Point edits on an antibody Fv against a TfoX/Sxy family protein, mutant by mutant

The starting design is an antibody Fv, with a heavy chain (HC) and a light chain (LC), posed against a TfoX/Sxy family protein from Gammaproteobacteria. The structures here are computed, and so is every binding effect: nothing has been measured, and whether any of these designs really binds is unknown.

Target sequence: MKLRDMKGLGPKTEQQLMAIGIQSPEDLKRIGAVPVFLQLQRTRGTAVSLNFLYALVGAIENKSWQEIAKTEKSRLIQELEGYKEFANHNQDGDSHFTW

Starting design: VH: QVQLVQSGAEVKKPGASVKVSCKASGYDFTTRSITWVRQAPGQGLEWMGWIISEYDDTNYAQRLQGRVTMTTDTSTSTAYMELRSLRSDDTAVYYCARKRFYFGGEFTVGLYPWGQGTLVTVSS VL: DIQMTQSPSSLSASVGDRVTITCRASQSSKYGANWYQQKPGKAPKLLISATSSLQSGVPSRFSGSGSGTDFTLTISSLQPDDFATYYCQQSDDITWTFGQGTKLEIK

The two are predicted to dock like this:
């Protein structure tokens, strides 16, 4: 099964994910949508919308991004907040950010 | 260092509104939520809700829905909590707090630091 | 909403005693429970997050444990500075609920 075959993902999203080292659905599920979204946000030079985060979560959970936005927005915002704090605290991120 | 400094004590009559401020410093205010917790005299802690300006997202305790509004002013790094239709049982110390994330190998969350508290007294 | 029930509501103990405070949640959470200490006239202080993770600067005599819906704060050898009110709190994604508190007094 390829990344583009996951619900709500296509060839362009697959290319973007592969460009940051996410090669398979197993990689996306193992690393998680929020760290992947933050890495995409860092590397693209433009703001990546929350809709893209919802699509990544939806792909993992086999749900539409609209359903994720409706039911999981605040949970995901708290996770975003936590990962940004983790990146700022100068912990040894090598063990947590290598993929 | 992160600091949260709250507005001063207030005395209100039943039916009025109160708006407590919480000025943040020492971090990027827009990307971090502010949580509000109150404590009536001699009672426990009661979570009221939280707001984050980056995503324009708010979450309120169900029993306060319709009476509470949380807002931010990013130009002054200040969060506000407004409670309307005040009753005597709204007399409490109101705290703002920020989420603290612990990274000992797993993601965890609590409330740290806290503001100094704002006493709101509702009496006729 | 999650409800958190603490036991006991108050407790008298002596310096050197081992103290246990319990907290029961109406539902489990993937984050576990947090524990706070509050002294009169002051804001609460976070002691323990994620059931057992001790916060920086908190003495090692404090420990937390539990699983599912049942959580425990233990102070292995009570010190004078430990007389305070203790609150558990469910660390949920959205809704946050505190226990009613346990007042720990000197005997």

Numbering runs sequentially along each chain, so it won't match the usual antibody schemes. The binder sits mainly on target helix residues between K73 and H89, with L50 and the tail residues F97 and W99 nearby. That surface mixes acids (E81, E85), bases (K73, R75, K84) and greasy or aromatic spots (I77, L80, F86). In the starting pose, HC R32 pairs with E81 and E85, HC E54 with K84, and HC K99 with E81. HC Y55 covers L50, I77 and L80, while HC F101, F103 and F107 lie around G82. The light chain sits at the edge, near S74 and R75. Each mutant below is built on the current lead, which at first is this design.

The first mutant has one edit, HC K99->H. K99 sits in CDR-H3, where it hydrogen-bonds to Q78 and forms a salt bridge with E81. What K99->H does to predicted binding, relative to the current lead, is reduce it, by a large margin. The model finds no dependable placement for H99, so there are no new contacts to read. A likely reason is charge: histidine is mostly neutral near physiological pH, a poor swap for lysine opposite a glutamate. The lead is unchanged.

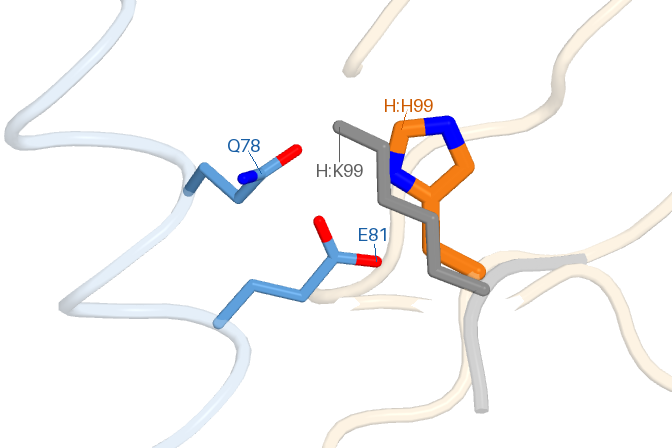
HC K99->H laid onto the earlier design's pose, old side chain gray, new one orange, target residues Q78 and E81 blue. Only one of the repeated predictions is pictured each time, with dashes for its possible hydrogen bonds; some don't hold up in repeat predictions, and the text doesn't count them.

The next mutant pairs HC T58->A with HC K99->H. T58, in CDR-H2, has no steady contact with the target; K99 has the Q78 and E81 contacts just described. Computationally, the binder carrying both edits bound far less favorably than the current lead. Again the pose can't be trusted. K99->H alone already gives a large predicted loss, so this pair says little about T58->A. Neither edit is kept.

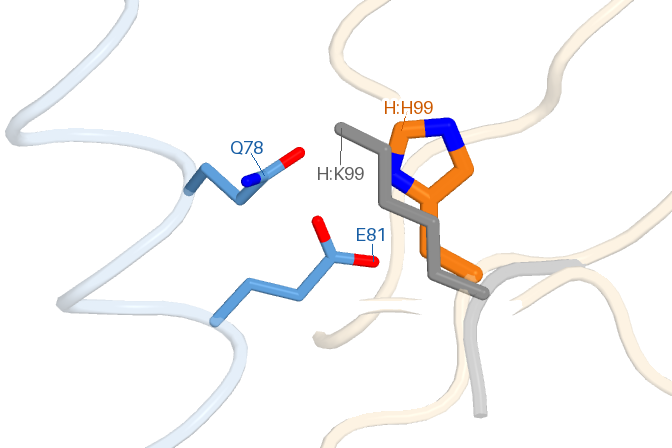
HC K99->H, from the double mutant, laid onto the earlier design's pose, with target residues Q78 and E81.

Now HC I52->S together with LC W96->Y. I52, in CDR-H2, packs against I77 of the target; W96, in CDR-L3, only grazes Q78. The pair is expected to improve binding, so both edits are carried forward into a new current lead. The contacts don't explain it: S52 makes only slight contact with I77 and E81, Y96 still just grazes Q78, and HC R32 loses its contacts with E81. The LC D92 backbone does pick up a hydrogen bond to Q78. Credit can't be split between the two edits.

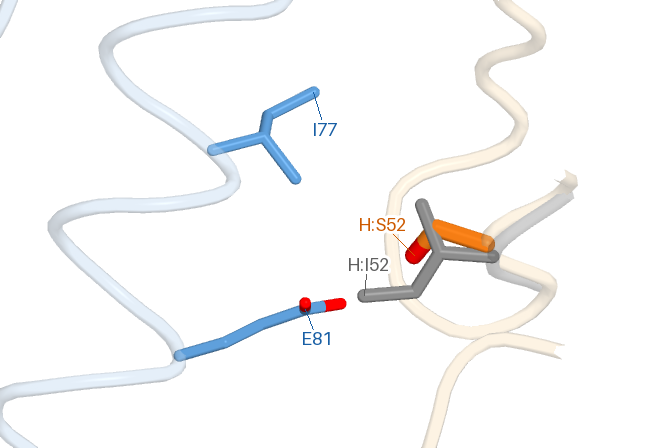
HC I52->S in close-up, with target residues I77 and E81.

Next, HC F101->Y with LC S91->G. F101 is a CDR-H3 hub: its ring touches Q78, E81, G82, E85 and W99, and its backbone hydrogen-bonds to E85. S91, in CDR-L3, makes only marginal contact with Q78. What this pair does to predicted binding, relative to the current lead, is reduce it. Y101 gains a hydrogen bond to E81 but loses W99 and the backbone bond, and HC K99 loses its salt bridge with E81. Lost aromatic contact with W99 may matter, though S91->G could contribute. The lead stands.

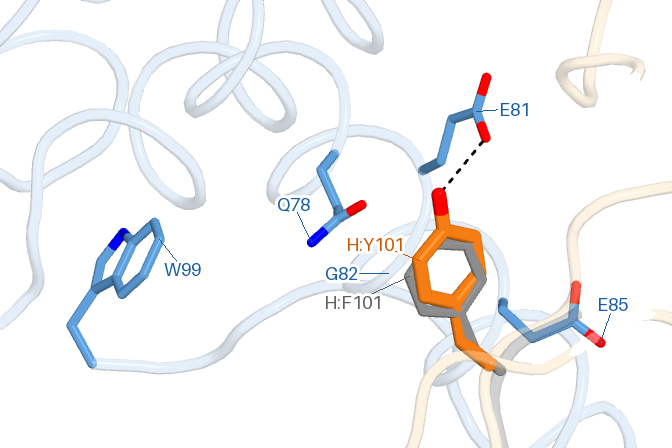
HC F101->Y in close-up, with target residues Q78, E81, G82, E85 and W99.

LC I94->T is a single edit in CDR-L3, where I94 packs against S74 and R75. Computationally, the binder carrying I94->T bound comparably to the current lead. T94 keeps its contact with R75 and gives up S74, which HC N59 now packs against instead. Threonine is similar in size to isoleucine's inner portion, so this edge contact probably doesn't need the extra grease. The edit isn't carried forward.

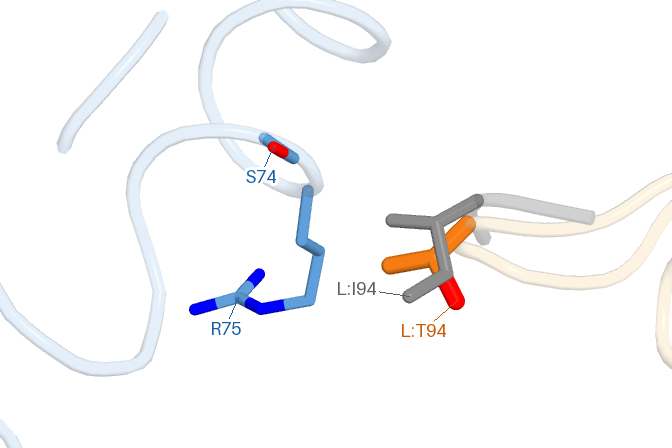
LC I94->T in close-up, with target residues S74 and R75.

HC F107->Q changes another CDR-H3 aromatic, one that packs on F97 and W99 in the target's tail. It is expected to weaken binding, so F107 stays. Q107 makes only glancing contact with G82 and has left both tail aromatics. The likely reason is polarity: an amide is a weak replacement for a phenyl ring between aromatic partners. On the light chain, S91 gains a hydrogen bond to Q78 while the D92 backbone loses one.

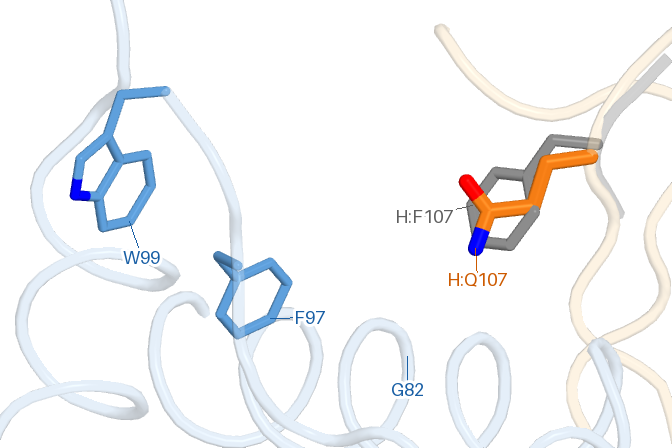
HC F107->Q in close-up, with target residues G82, F97 and W99.

The next mutant combines HC S52->I, which restores the starting residue, with LC D93->G. S52 makes slight contact with I77 and E81; D93 packs on R75, and its backbone hydrogen-bonds to Q78. What the pair does to predicted binding, relative to the current lead, is reduce it. I52 packs on I77 again, and G93 keeps the backbone bond but drops R75. Elsewhere HC K99 and R100 lose salt bridges with E81 and E85, while R32 regains one with E81. Losing the D93 carboxylate beside R75 may hurt, but the two edits aren't separated. Both are dropped.

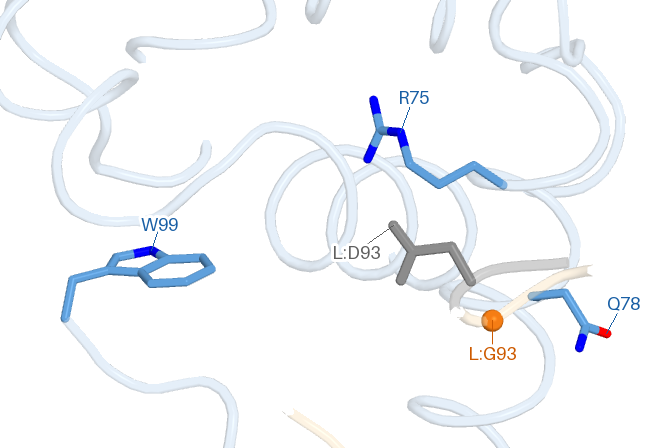
LC D93->G in close-up, with target residues R75, Q78 and W99.

LC I94->V and LC Y96->F come together. I94 packs on S74 and R75, and Y96 grazes Q78. Computationally, the double mutant bound comparably to the current lead. V94 keeps both of its contacts, while F96 has no steady one. Valine is a near match for isoleucine in shape and grease, which fits the flat result. The lead remains as it was.

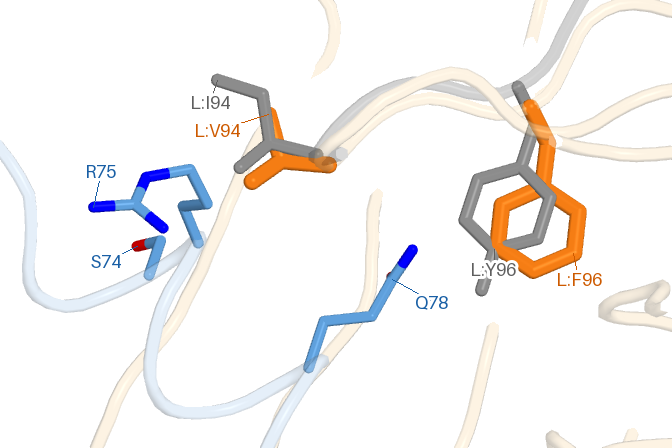
LC I94->V and Y96->F in close-up, with target residues S74, R75 and Q78.

HC D56->S and HC N59->W both fall in CDR-H2. D56 sits at the margin of K73, and N59 hydrogen-bonds to S74. The pair is expected to weaken binding. W59 does pack over K73, S74 and I77, but S56 touches nothing steadily, HC D57 trades its S74 hydrogen bond for a salt bridge with K73, and LC D93 loses its backbone bond to Q78. Tryptophan's bulk may disturb these neighbors, though D56->S isn't ruled out as a cause. Neither edit is kept.

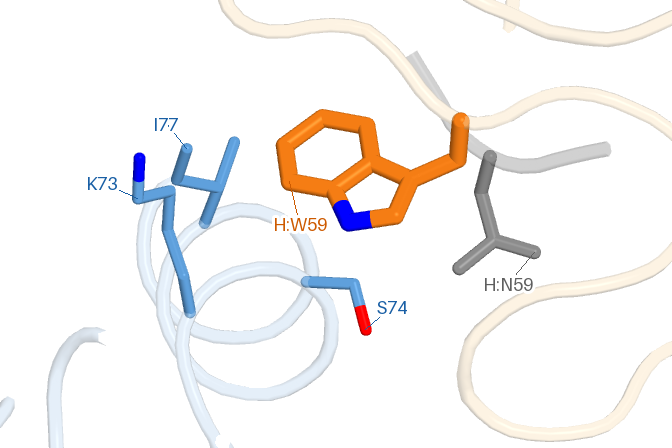
HC N59->W in close-up, with target residues K73, S74 and I77.

HC F103->S is a lone edit in CDR-H3. F103 packs on E85, F86, H89 and F97. What F103->S does to predicted binding, relative to the current lead, is reduce it, and the drop is large. S103 reaches only F86, the whole pose shifts, and HC R100 loses its salt bridge with E85. Serine is too small and polar to fill the space of a phenyl ring, the likeliest cause. F103 stays.

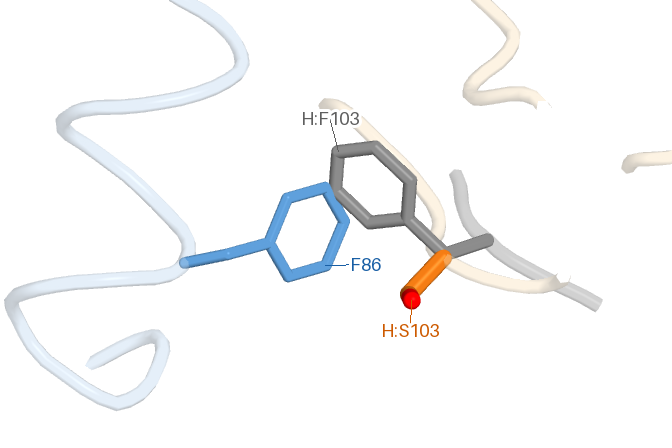
HC F103->S, with the old binder laid onto the new pose, and target residue F86.

HC F101->G strips the side chain from the hub that contacts Q78, E81, G82, E85 and W99. Computationally, this mutant bound far less favorably than the current lead. No reliable pose comes back, so G101 has no contacts worth reading. Glycine has no side chain to replace the ring, and it may also loosen the loop. The edit is rejected.

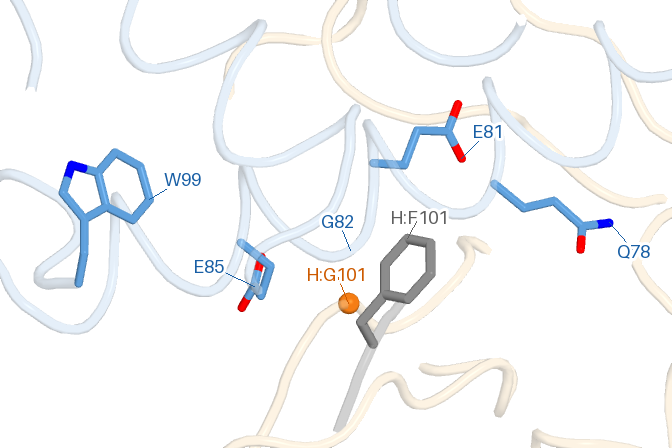
HC F101->G in close-up, with target residues Q78, E81, G82, E85 and W99.

Next, HC N59->G with HC F107->P. N59 hydrogen-bonds to S74, and F107 packs on F97 and W99. The pair is expected to weaken binding, and strongly. The model can't place either residue with any certainty. One edit removes a polar side chain and the other an aromatic one, while proline also restricts the backbone; which matters more isn't resolved. The lead carries on unchanged.

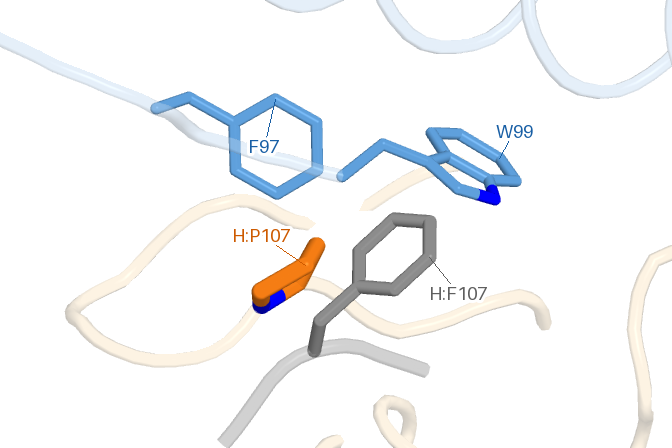
HC F107->P laid onto the earlier design's pose, with target residues F97 and W99.

HC K99->R returns to the CDR-H3 position facing Q78 and E81, where the lysine has a hydrogen bond to the first and a salt bridge with the second. What K99->R does to predicted binding, relative to the current lead, is improve it. R99 keeps both interactions and also packs on Q78. Arginine holds its positive charge and offers a larger, flatter group, which probably suits this polar, acidic spot. R99 is carried forward, giving a new current lead with S52, R99 and LC Y96.

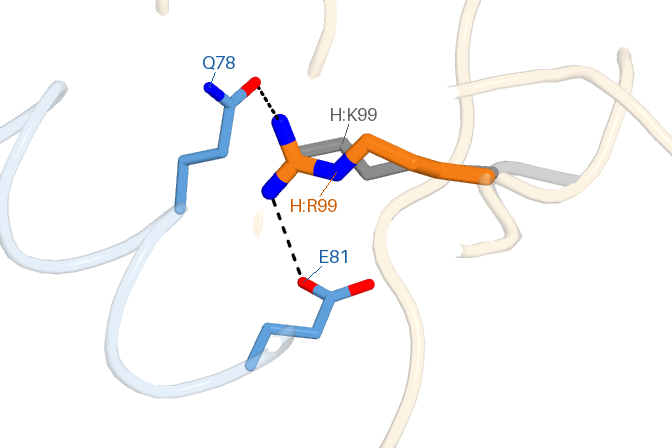
HC K99->R in close-up, with target residues Q78 and E81.

HC D57->H and HC F101->Y are made together. D57 packs on K73, S74 and I77 and hydrogen-bonds to S74; F101 has its five-residue patch and backbone bond to E85. Computationally, the double mutant bound far less favorably than the current lead. H57 keeps most of its contacts. Y101 gains E81 as a hydrogen-bond partner but loses W99, and HC F107 also leaves F97 and W99. Weaker aromatic packing at the tail is a plausible reason, with the blame still shared between the edits.

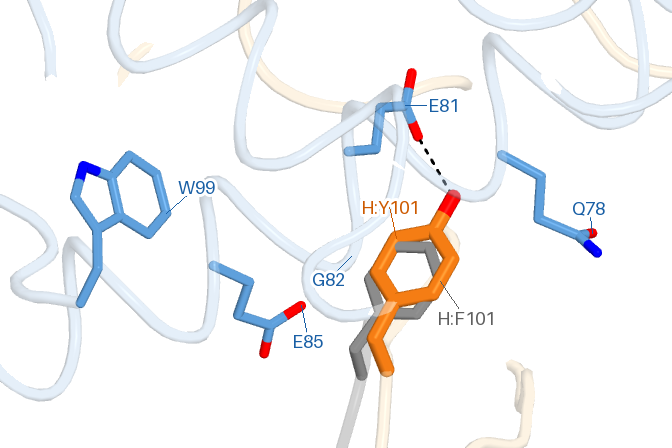
HC F101->Y, from the double mutant, in close-up, with target residues Q78, E81, G82, E85 and W99.

HC F101->Y also appears alone, starting from the same F101 contacts. It is expected to weaken binding by a large margin. Y101 keeps Q78, E81, G82, E85 and the backbone bond, and adds a hydrogen bond to E81, yet loses W99. LC Y31 drops its hydrogen bond to W99 too. The added hydroxyl seemingly doesn't repay the lost aromatic contact. F101 stays.

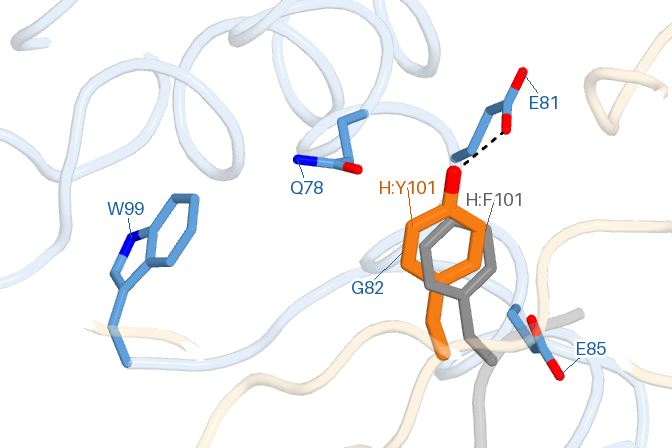
HC F101->Y as a single edit in close-up, with target residues Q78, E81, G82, E85 and W99.

HC R99->K and LC Y96->W put two starting residues back. R99 contacts Q78 and pairs with E81; Y96 now hydrogen-bonds to Q78. What the pair does to predicted binding, relative to the current lead, is reduce it, and by a lot. K99 keeps only the Q78 hydrogen bond, W96 merely brushes Q78, and HC F101, F103 and F107 lose tail contacts. Losing the charge pairing with E81 likely contributes, but the share due to Y96->W is unresolved. Both edits are discarded.

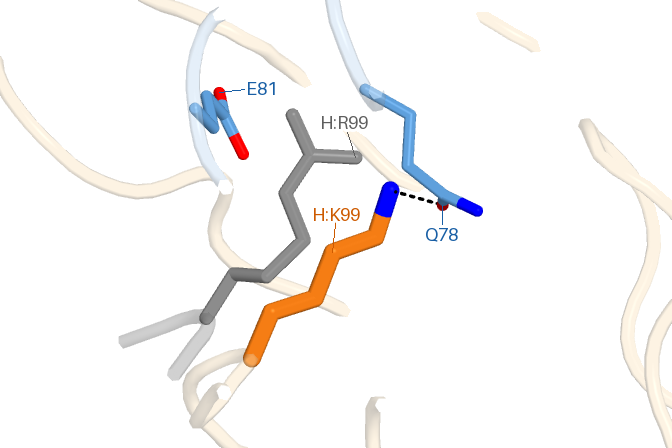
HC R99->K in close-up, with target residues Q78 and E81.

LC S53->I sits in CDR-L2, where S53 has no steady target contact. Computationally, the mutant bound far less favorably than the current lead. I53 doesn't touch the target either, so its own contacts can't explain the drop. HC F101 and F107 both lose W99, which may point to an indirect effect. S53 is retained.

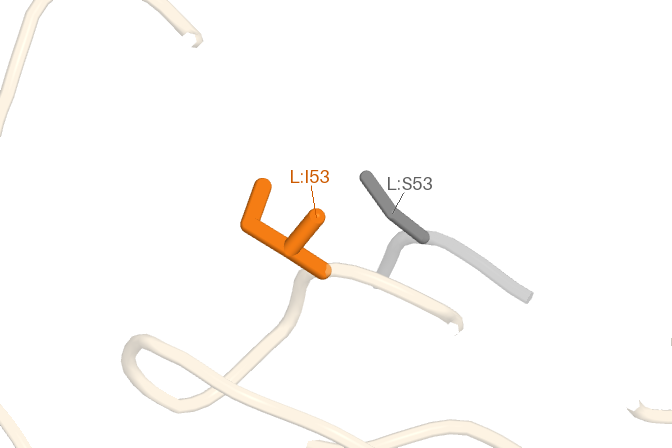
LC S53->I in close-up, with no target residue near enough to be drawn.

The overall best is therefore the lead carrying HC I52->S, HC K99->R and LC W96->Y, predicted to bind far better than the starting design.

Final design: VH: QVQLVQSGAEVKKPGASVKVSCKASGYDFTTRSITWVRQAPGQGLEWMGWISSEYDDTNYAQRLQGRVTMTTDTSTSTAYMELRSLRSDDTAVYYCARRRFYFGGEFTVGLYPWGQGTLVTVSS VL: DIQMTQSPSSLSASVGDRVTITCRASQSSKYGANWYQQKPGKAPKLLISATSSLQSGVPSRFSGSGSGTDFTLTISSLQPDDFATYYCQQSDDITYTFGQGTKLEIK

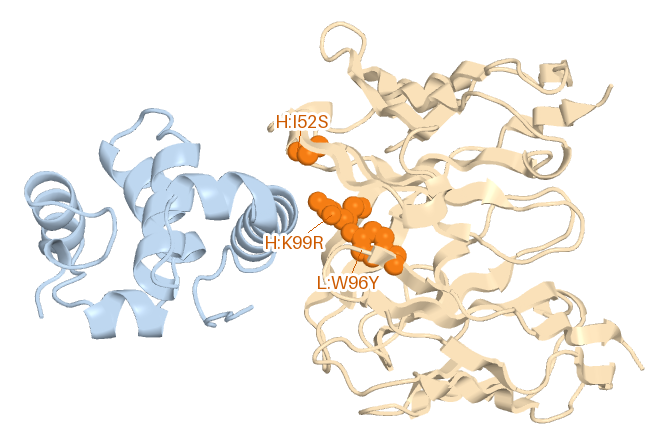
The whole final complex, target pale blue and binder pale orange, with the side chains that differ from the start as orange spheres.

What the predictions favor for this target is a CDR-H3 that combines positive charge with aromatic rings. At HC 99, use arginine: lysine is second best and histidine fares badly opposite E81. At HC 101, keep phenylalanine, since glycine and tyrosine both lose heavily as single edits, and a new hydrogen bond to E81 doesn't rescue tyrosine. HC 103 also wants its large aromatic ring, not serine. HC 107 favors phenylalanine against F97 and W99; glutamine is worse, and proline fails alongside N59->G. In CDR-H2, leave D57 and N59 alone, though their edits were only tested in pairs. Serine at HC 52 and tyrosine at LC 96 look favorable together, but their separate shares are unknown. LC 94 is forgiving: threonine is neutral alone, and valine is neutral alongside Y96->F. Avoid isoleucine at LC 53, even though that position doesn't touch the target. HC R32, E54, Y55 and R100 make sensible charged or packing contacts in the final model, but no edit tests them.